# Designing a minibinder for a DUF7480 domain-containing protein from Erwiniaceae

Target sequence, possibly one domain of the protein: MKNNKRDSRAMRKLSSAALIIASTMLAGCAHQQAGQSQVYRTYAKVVANKVCITLPHLHSGEKLFSIYISERGNPDRFIIRQYPWQKGKYQAAVAGKCVNDFNFPYVIGRGYDVAIQVADPAVATISGATQGRVYSGAFALWRAGQKLHVVPVI

Starting binder: DNDFYRLSAAESFRLAAALLEEYGVLDPADLESALVFISKDGREAVVFYQARRDGRRSSRALIAELPQ

Predicted structure:
């Protein structure tokens, strides 16, 4: 049982044979709850010789709420920005389109971490706090000749 | 970018745990890591965090007003 973290719940469902009849009629679905992990990745590419960060598989109604970009090895070089909210209008989040990175000053030969909060504004705010899921990713910026290359990293 | 400053990892974890608990978003015991940014006027926090629950990791963010 060394990998089993839901042991107390499993023990109840694995009761004696007399109780298993009730468990069988009730359960039959203990394995359908959720996916493995809720990790969403950004993808970085080059568009018009500039870094382009995209968000795949956006959910209906989601908008951009915040972005964090940080240079690896230089933690003082970062931005954290909230996307503008004007009269209930949020920045559009379009799957596969470049997000606004506020012209972050990337440097050739360096690596970057990115985190982007998205949320559906209709359900995102609870008690004055705004929640959202995060797309994250990392890349290195390299130049070969005159061409800019973005390489994914871990 | 001058409108926020970043907290240390230790400060981030402590504040994120408190905020997430206060807003009923996450049991602090499930908090794995956090990075918190505070607005220069001290009124807002942006919290990027990772949680682990039932062996599943998630990455989420919270924007919250801080108490005055």
């Amino acid at each position: 049982m060394k990998n089993n973290k839901r042991d107390s719940r499993a023990m109840r469902k694995l009761s004696s044979a007399a109780l298993i009849i009730a468990s069988t009629m009730l359960a039959g679905c203990a394995h359908q709850q959720a996916g493995q992990s809720q990790v969403y990745r950004t993808y970085a590419k080059v568009v018009a010789n500039k870094v382009c960060i995209t968000l795949p598989h956006l959910h209906s109604g989601e908008k951009l709420f915040s972005i964090y970009i940080s240079e690896r090895g230089n933690p003082d070089r970062f931005i954290i920005r909230q996307y503008p909210w004007q009269k209930g209008k949020y920045q559009a989040a379009v799957a596969g389109k470049c997000v606004n990175d506020f012209n972050f000053p990337y440097v050739i030969g360096r690596g970057y971490d990115v985190a982007i909060q998205v949320a559906d504004p209709a359900v995102a705010t609870i008690s004055g706090a705004t929640q959202g899921r995060v797309y994250s990713g990392a890349f290195a910026l390299w130049r070969a000749g005159q061409k800019l290359h973005v390489v994914p990293v871990i | 970018d001058n409108d926020f400053y970043r907290l240390s990892a230790a400060e981030s974890f402590r504040l994120a745990a408190a905020l997430l608990e206060e807003y009923g978003v996450l049991d602090p015991a499930d908090l794995e890591s956090a990075l918190v940014f505070i607005s220069k006027d001290g009124r807002e926090a942006v919290v990027f965090y990772q949680a682990r629950r039932d062996g599943r990791r998630s990455s989420r963010a919270l924007i919250a007003e801080l108490p005055q």

All structures and changes in binding described here were predicted by computation, not measured.

## The binder's strands against the target's strands

Round 1 put glutamine in place of the binder's Ser59, on strand 4, and predicted affinity rose. Serine had paired its backbone with the target's Val134. In a shifted pose, glutamine paired with the target's Gln38 instead, packed against Val39 and hydrogen-bonded to Ser136, probably helped by its longer reach. This design became the current lead.

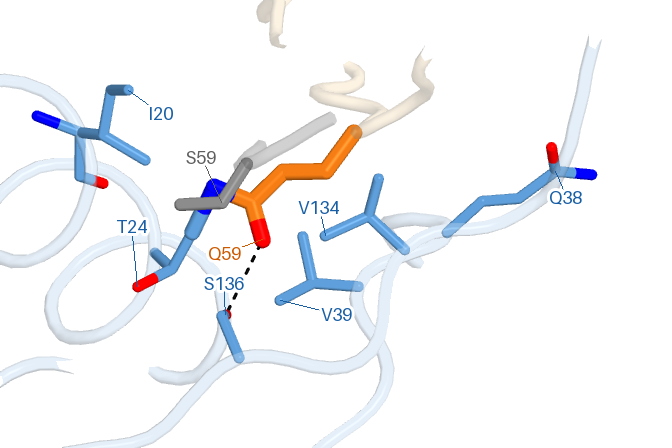
Glutamine (orange) in place of the binder's Ser59 (gray), with target residues in blue, including Gln38, Val39, Val134 and Ser136. These views use one predicted model apiece and draw its polar contacts as dashes; the description keeps to bonds found in a majority of the models.

Round 2 introduced serine in place of the binder's Val25 and isoleucine in place of Val46, a pair favored by the calculation. Ser25 hydrogen-bonded to the target's Gln131, where valine had only packed. The larger Ile46 settled against the target's Ser66, Ile80 and Gln82, which valine had merely grazed. Either mutation could explain the gain, and both were carried forward.

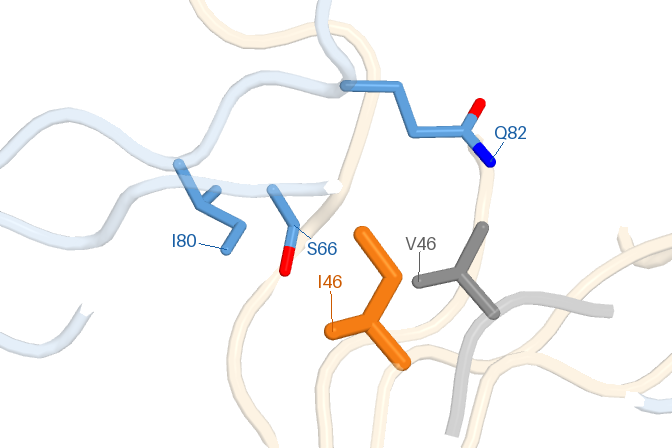
Isoleucine in place of the binder's Val46, beside the target's Ser66, Ile80 and Gln82.

In round 3, isoleucine in place of the binder's Phe4 was predicted to be damaging. The ring had covered the target's Ile80 and Gln82, whereas isoleucine reached only Ile80, suggesting that a broad side chain suited this spot. Phe4 stayed.

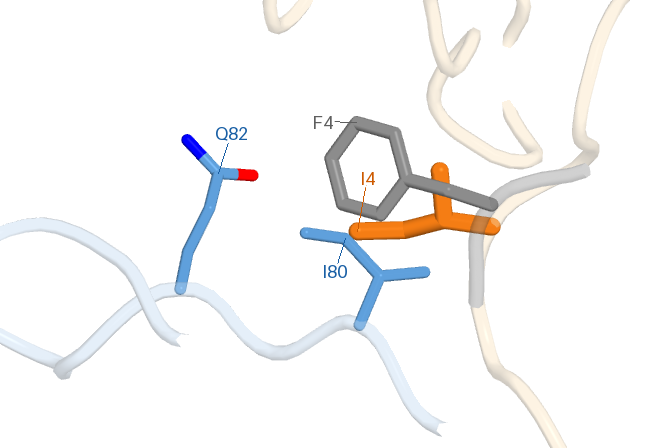
Isoleucine in place of the binder's Phe4, near the target's Ile80 and Gln82.

Arginine in place of the binder's Ala61, in round 4, was strongly disfavored by the calculation. Alanine had rested against the target's Gln117 while pairing its backbone with Gly132. The variant could not be placed reliably, perhaps because arginine crowded the paired strands, and it was dropped.

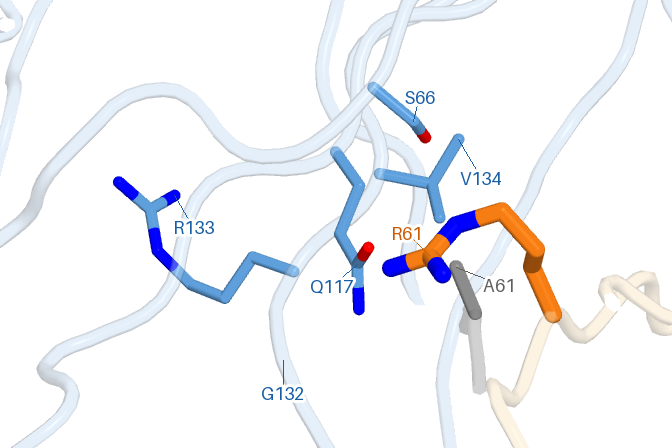
Arginine in place of the binder's Ala61, with the target's Gln117, Gly132 and Val134.

## Strand 1, the helix and strand 4

Round 5 combined glutamate in place of the binder's Arg6 with alanine in place of Ser33, and predicted affinity fell sharply. Arginine had formed a salt bridge with the target's Asp76, hydrogen-bonded to the Pro75 backbone and packed on Phe78. Glutamate kept none of this, and the pose moved. Position 33 had no lasting contact in either form, so the charge reversal was the likelier cause. Neither mutation was kept.

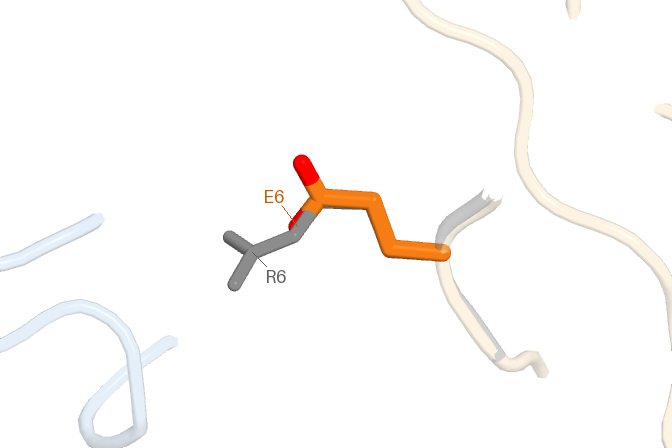
Glutamate in place of the binder's Arg6, with the old binder overlaid on the new pose and no target residue near enough to draw.

Round 6, with phenylalanine in place of the binder's Ser8 and serine in place of Ala61, was predicted to be very damaging. Ser61 retained alanine's contacts and added hydrogen bonds to the target's Gln117 and Gly132, while position 8 remained without a steady partner. These contacts did not explain the loss, and the pair was discarded.

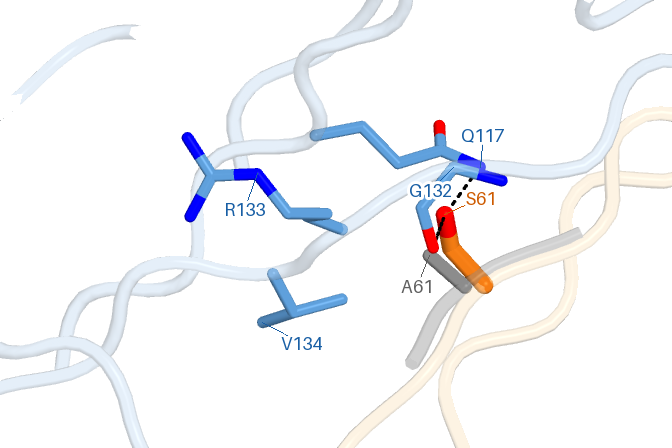
Serine in place of the binder's Ala61, beside the target's Gln117 and Gly132.

Arginine in place of the binder's Glu11 was predicted to be tolerated in round 7. Neither side chain at this helix position engaged the target steadily, which probably made the charge unimportant. The current lead was unchanged.

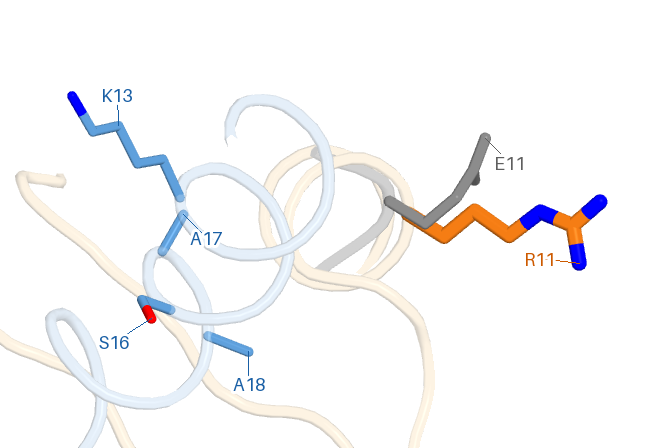
Arginine in place of the binder's Glu11, near the target's Lys13, Ser16 and Ala17.

Round 8 placed valine in place of the binder's Ala34, proline in place of Gln59 and asparagine in place of Leu62. Predicted affinity fell steeply. Proline, which has no backbone NH to donate, lost the pairing with the target's Gln38, along with the Val39 and Ser136 interactions. Val34 only brushed the target's Met25, and Asn62 packed on Gln131 as leucine had. Proline was the main suspect, though not tested alone, and all were dropped.

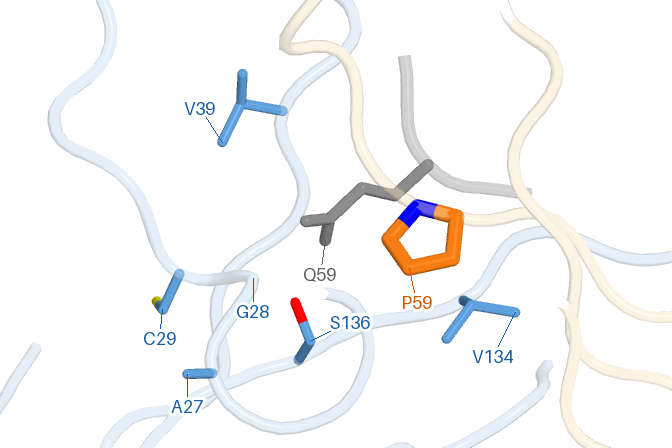
Proline in place of the binder's Gln59, with the target's Val39, Val134 and Ser136.

## Around the target's Phe78 and the binder's ends

In round 9, the calculation strongly disfavored glutamine in place of the binder's Phe37. Phenylalanine had packed against the target's Tyr68, Phe78 and Ile80. The binder shifted, leaving glutamine only skimming the target's Gly109 and Trp142. A polar amide apparently suited the hydrophobic patch poorly, and Phe37 stayed.

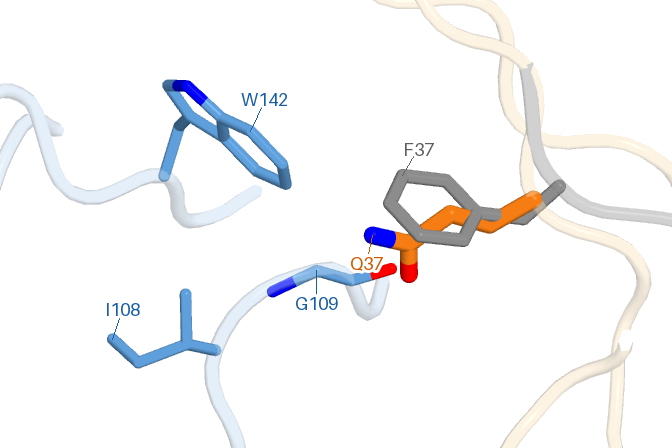
Glutamine in place of the binder's Phe37, with the old binder overlaid on the new pose, near the target's Gly109 and Trp142.

Tyrosine in place of the binder's Arg6, in round 10, brought a large fall in predicted affinity. It still packed on the target's Phe78 but lost the Asp76 salt bridge and the Pro75 hydrogen bond. Packing alone seemed insufficient, and arginine was retained.

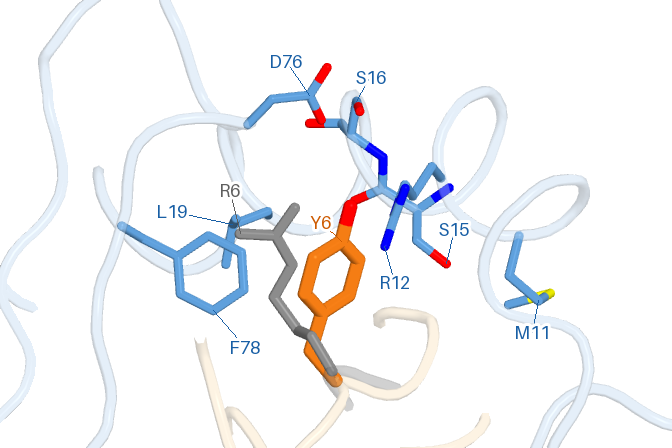
Tyrosine in place of the binder's Arg6, with the old binder overlaid on the new pose, near the target's Asp76 and Phe78.

Round 11 tried valine in place of the binder's Asn2, and predicted affinity held level. Asparagine's hydrogen bonds and packing along the target's Phe78 to Ile80 disappeared. New contacts elsewhere, including a hydrogen bond from the binder's Tyr49 to the target's Gln131, may have compensated. The mutation was not adopted.

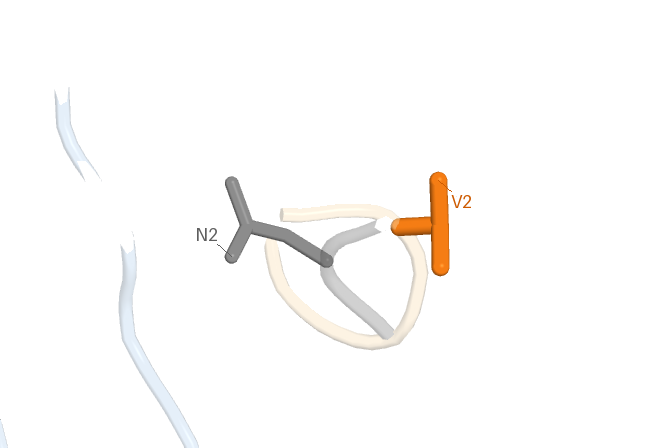
Valine in place of the binder's Asn2, with the old binder overlaid on the new pose and no target residue within drawing range.

Valine in place of the binder's Ser8 and lysine in place of Glu65 were together predicted to be severely damaging in round 12. No dependable pose emerged. Ser8 had lacked a steady contact and Glu65 had only grazed the target's Gly128, so the contacts offered no explanation. The current lead stood.

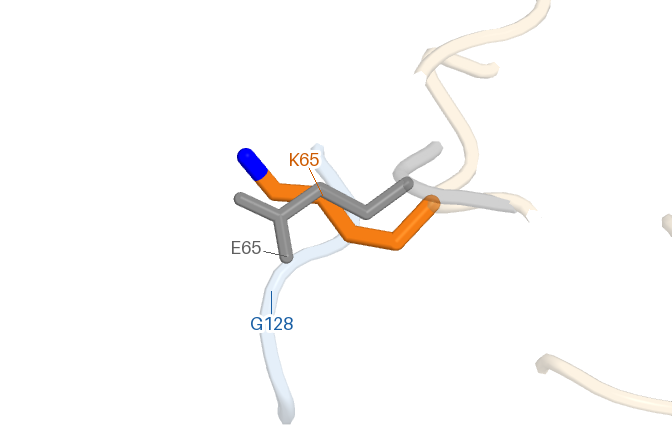
Lysine in place of the binder's Glu65, with the variant overlaid on the earlier pose, near the target's Gly128.

## Around the target's Gln117 and Tyr68

Round 13 brought arginine in place of the binder's Glu22, leucine in place of Phe37 and serine in place of Ile63, a combination predicted to be advantageous. Ser63 gave up isoleucine's packing on the target's Phe65, Gln82 and Gln117 for a hydrogen bond to Gln117, keeping its backbone pairing with Thr130. Leu37, still hydrophobic, held the target's Tyr68 and Ile80 but not Phe78. Position 22 had no steady contact before or after. No single mutation could be credited, and all entered the current lead.

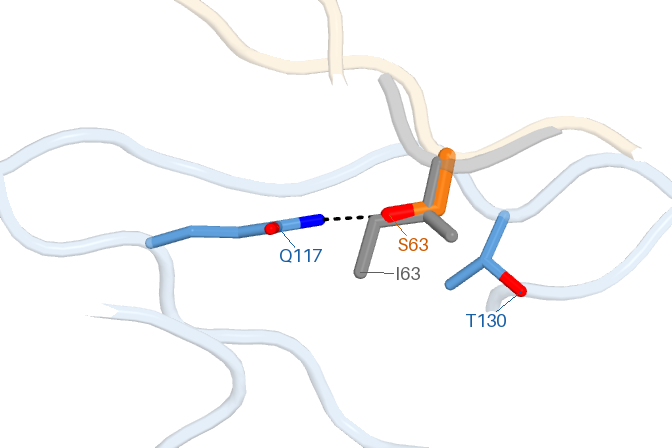
Serine in place of the binder's Ile63, with the old binder overlaid on the new pose, beside the target's Gln117 and Thr130.

Predicted affinity fell in round 14, with leucine in place of the binder's Ala9 and threonine in place of both Gln59 and Leu62. Leu9 lost alanine's contact with the target's Ala17, and Thr62 loosened the packing on Gln131. The shorter Thr59 packed only on the target's Val134, giving up Met25, Gln38, Val39 and Ser136. Any of these losses could have mattered, and the set was rejected.

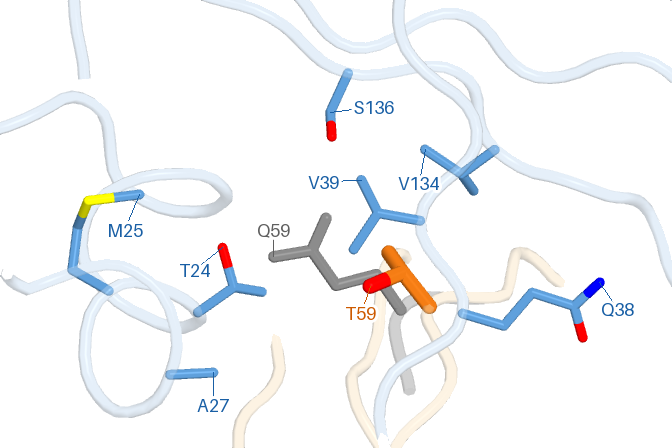
Threonine in place of the binder's Gln59, with the target's Met25, Gln38, Val39, Val134 and Ser136.

Round 15's glutamate in place of the binder's Leu35 was disfavored by the calculation. It preserved packing on the target's Tyr68 and added a hydrogen bond, but the pose shifted and the binder's Arg6 stopped packing on that ring. Partly burying a charge may have cost more than the bond returned. Leu35 stayed.

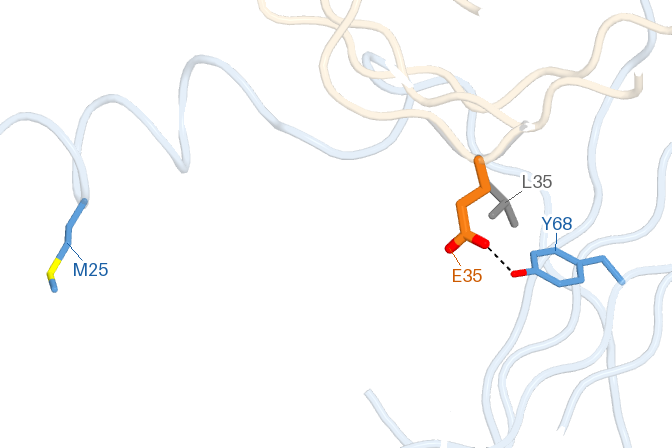
Glutamate in place of the binder's Leu35, near the target's Met25 and Tyr68.

With methionine in place of the binder's Arg6, in round 16, predicted affinity fell greatly. Arginine by then hydrogen-bonded to the target's Tyr68 and the Pro75 backbone, and packed on Tyr68 and Phe78. Methionine, long but unable to donate side-chain hydrogen bonds, kept only Phe78 and was discarded. Every replacement here had lost the Pro75 bond, suggesting that it mattered.

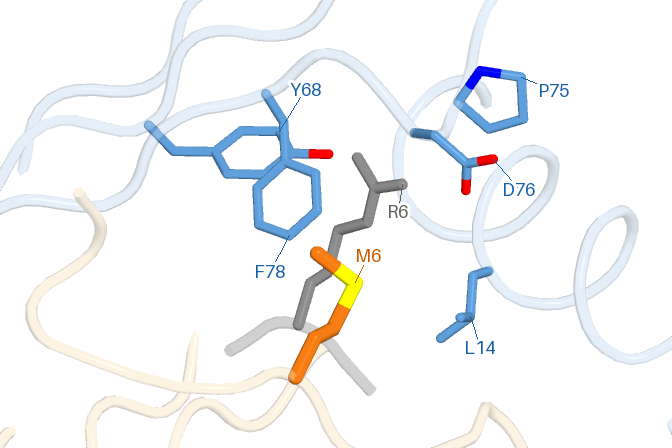
Methionine in place of the binder's Arg6, with the target's Tyr68, Pro75 and Phe78.

In round 17, leucine in place of the binder's Ala10 and tyrosine in place of Phe13 were predicted to be tolerated. Neither helix position touched the target steadily, before or after, and the mutations were not kept.

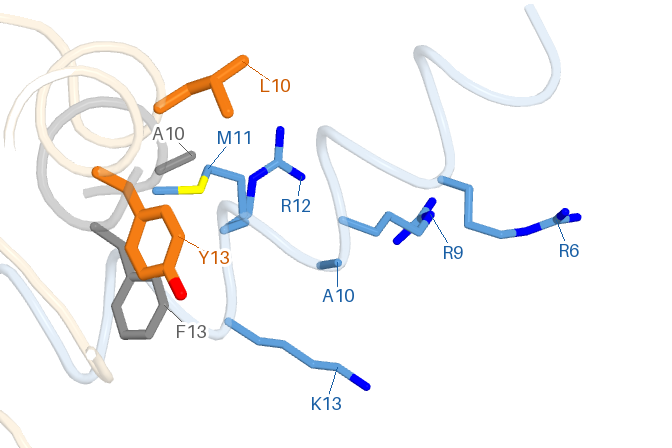
Leucine in place of the binder's Ala10 and tyrosine in place of Phe13, near the target's Arg9, Met11, Arg12 and Lys13.

## The whole interface

The best design came from round 13. It carried Arg22, Ser25, Leu37, Ile46, Gln59 and Ser63, had a confidently modelled interface, and was strongly favored over the start by the calculation.

Final binder: DNDFYRLSAAESFRLAAALLERYGSLDPADLESALVLISKDGREAIVFYQARRDGRRSQRALSAELPQ

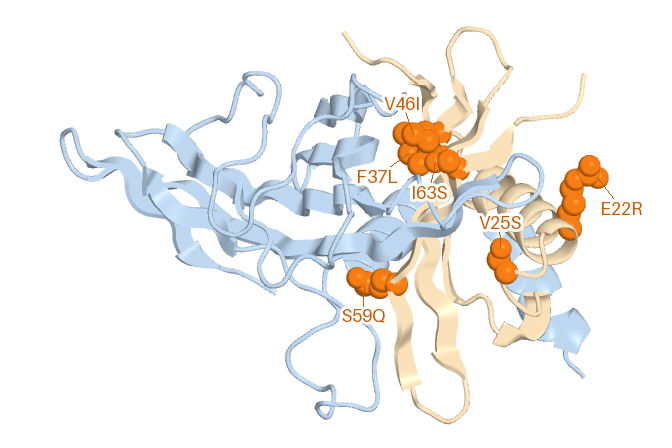
The final complex, with the target pale blue, the binder pale orange and side chains that differ from the start as orange spheres.

The predictions favored a binder whose strand 4 paired with the target's Gln38, Gly128, Thr130 and Gly132, with glutamine at binder position 59 reaching Ser136 and a small alanine at 61. Against the target's Tyr68 and Ile80, they favored hydrophobic side chains: the binder's Phe4, Leu35 and leucine or phenylalanine at 37, alongside the untested Phe48. Arginine was preferred at binder position 6, hydrogen-bonding to the target's Pro75 backbone. The binder's Ser25 and Ser63, bonding to the target's Gln131 and Gln117, and its Ile46 were supported only in combinations.

The predictions argued against replacing the binder's Arg6, putting glutamate at 35 or glutamine at 37, and crowding position 61. Less certainly, they discouraged proline or threonine at 59 and hydrophobic residues at 8. An added hydrogen bond did not by itself guarantee higher predicted affinity.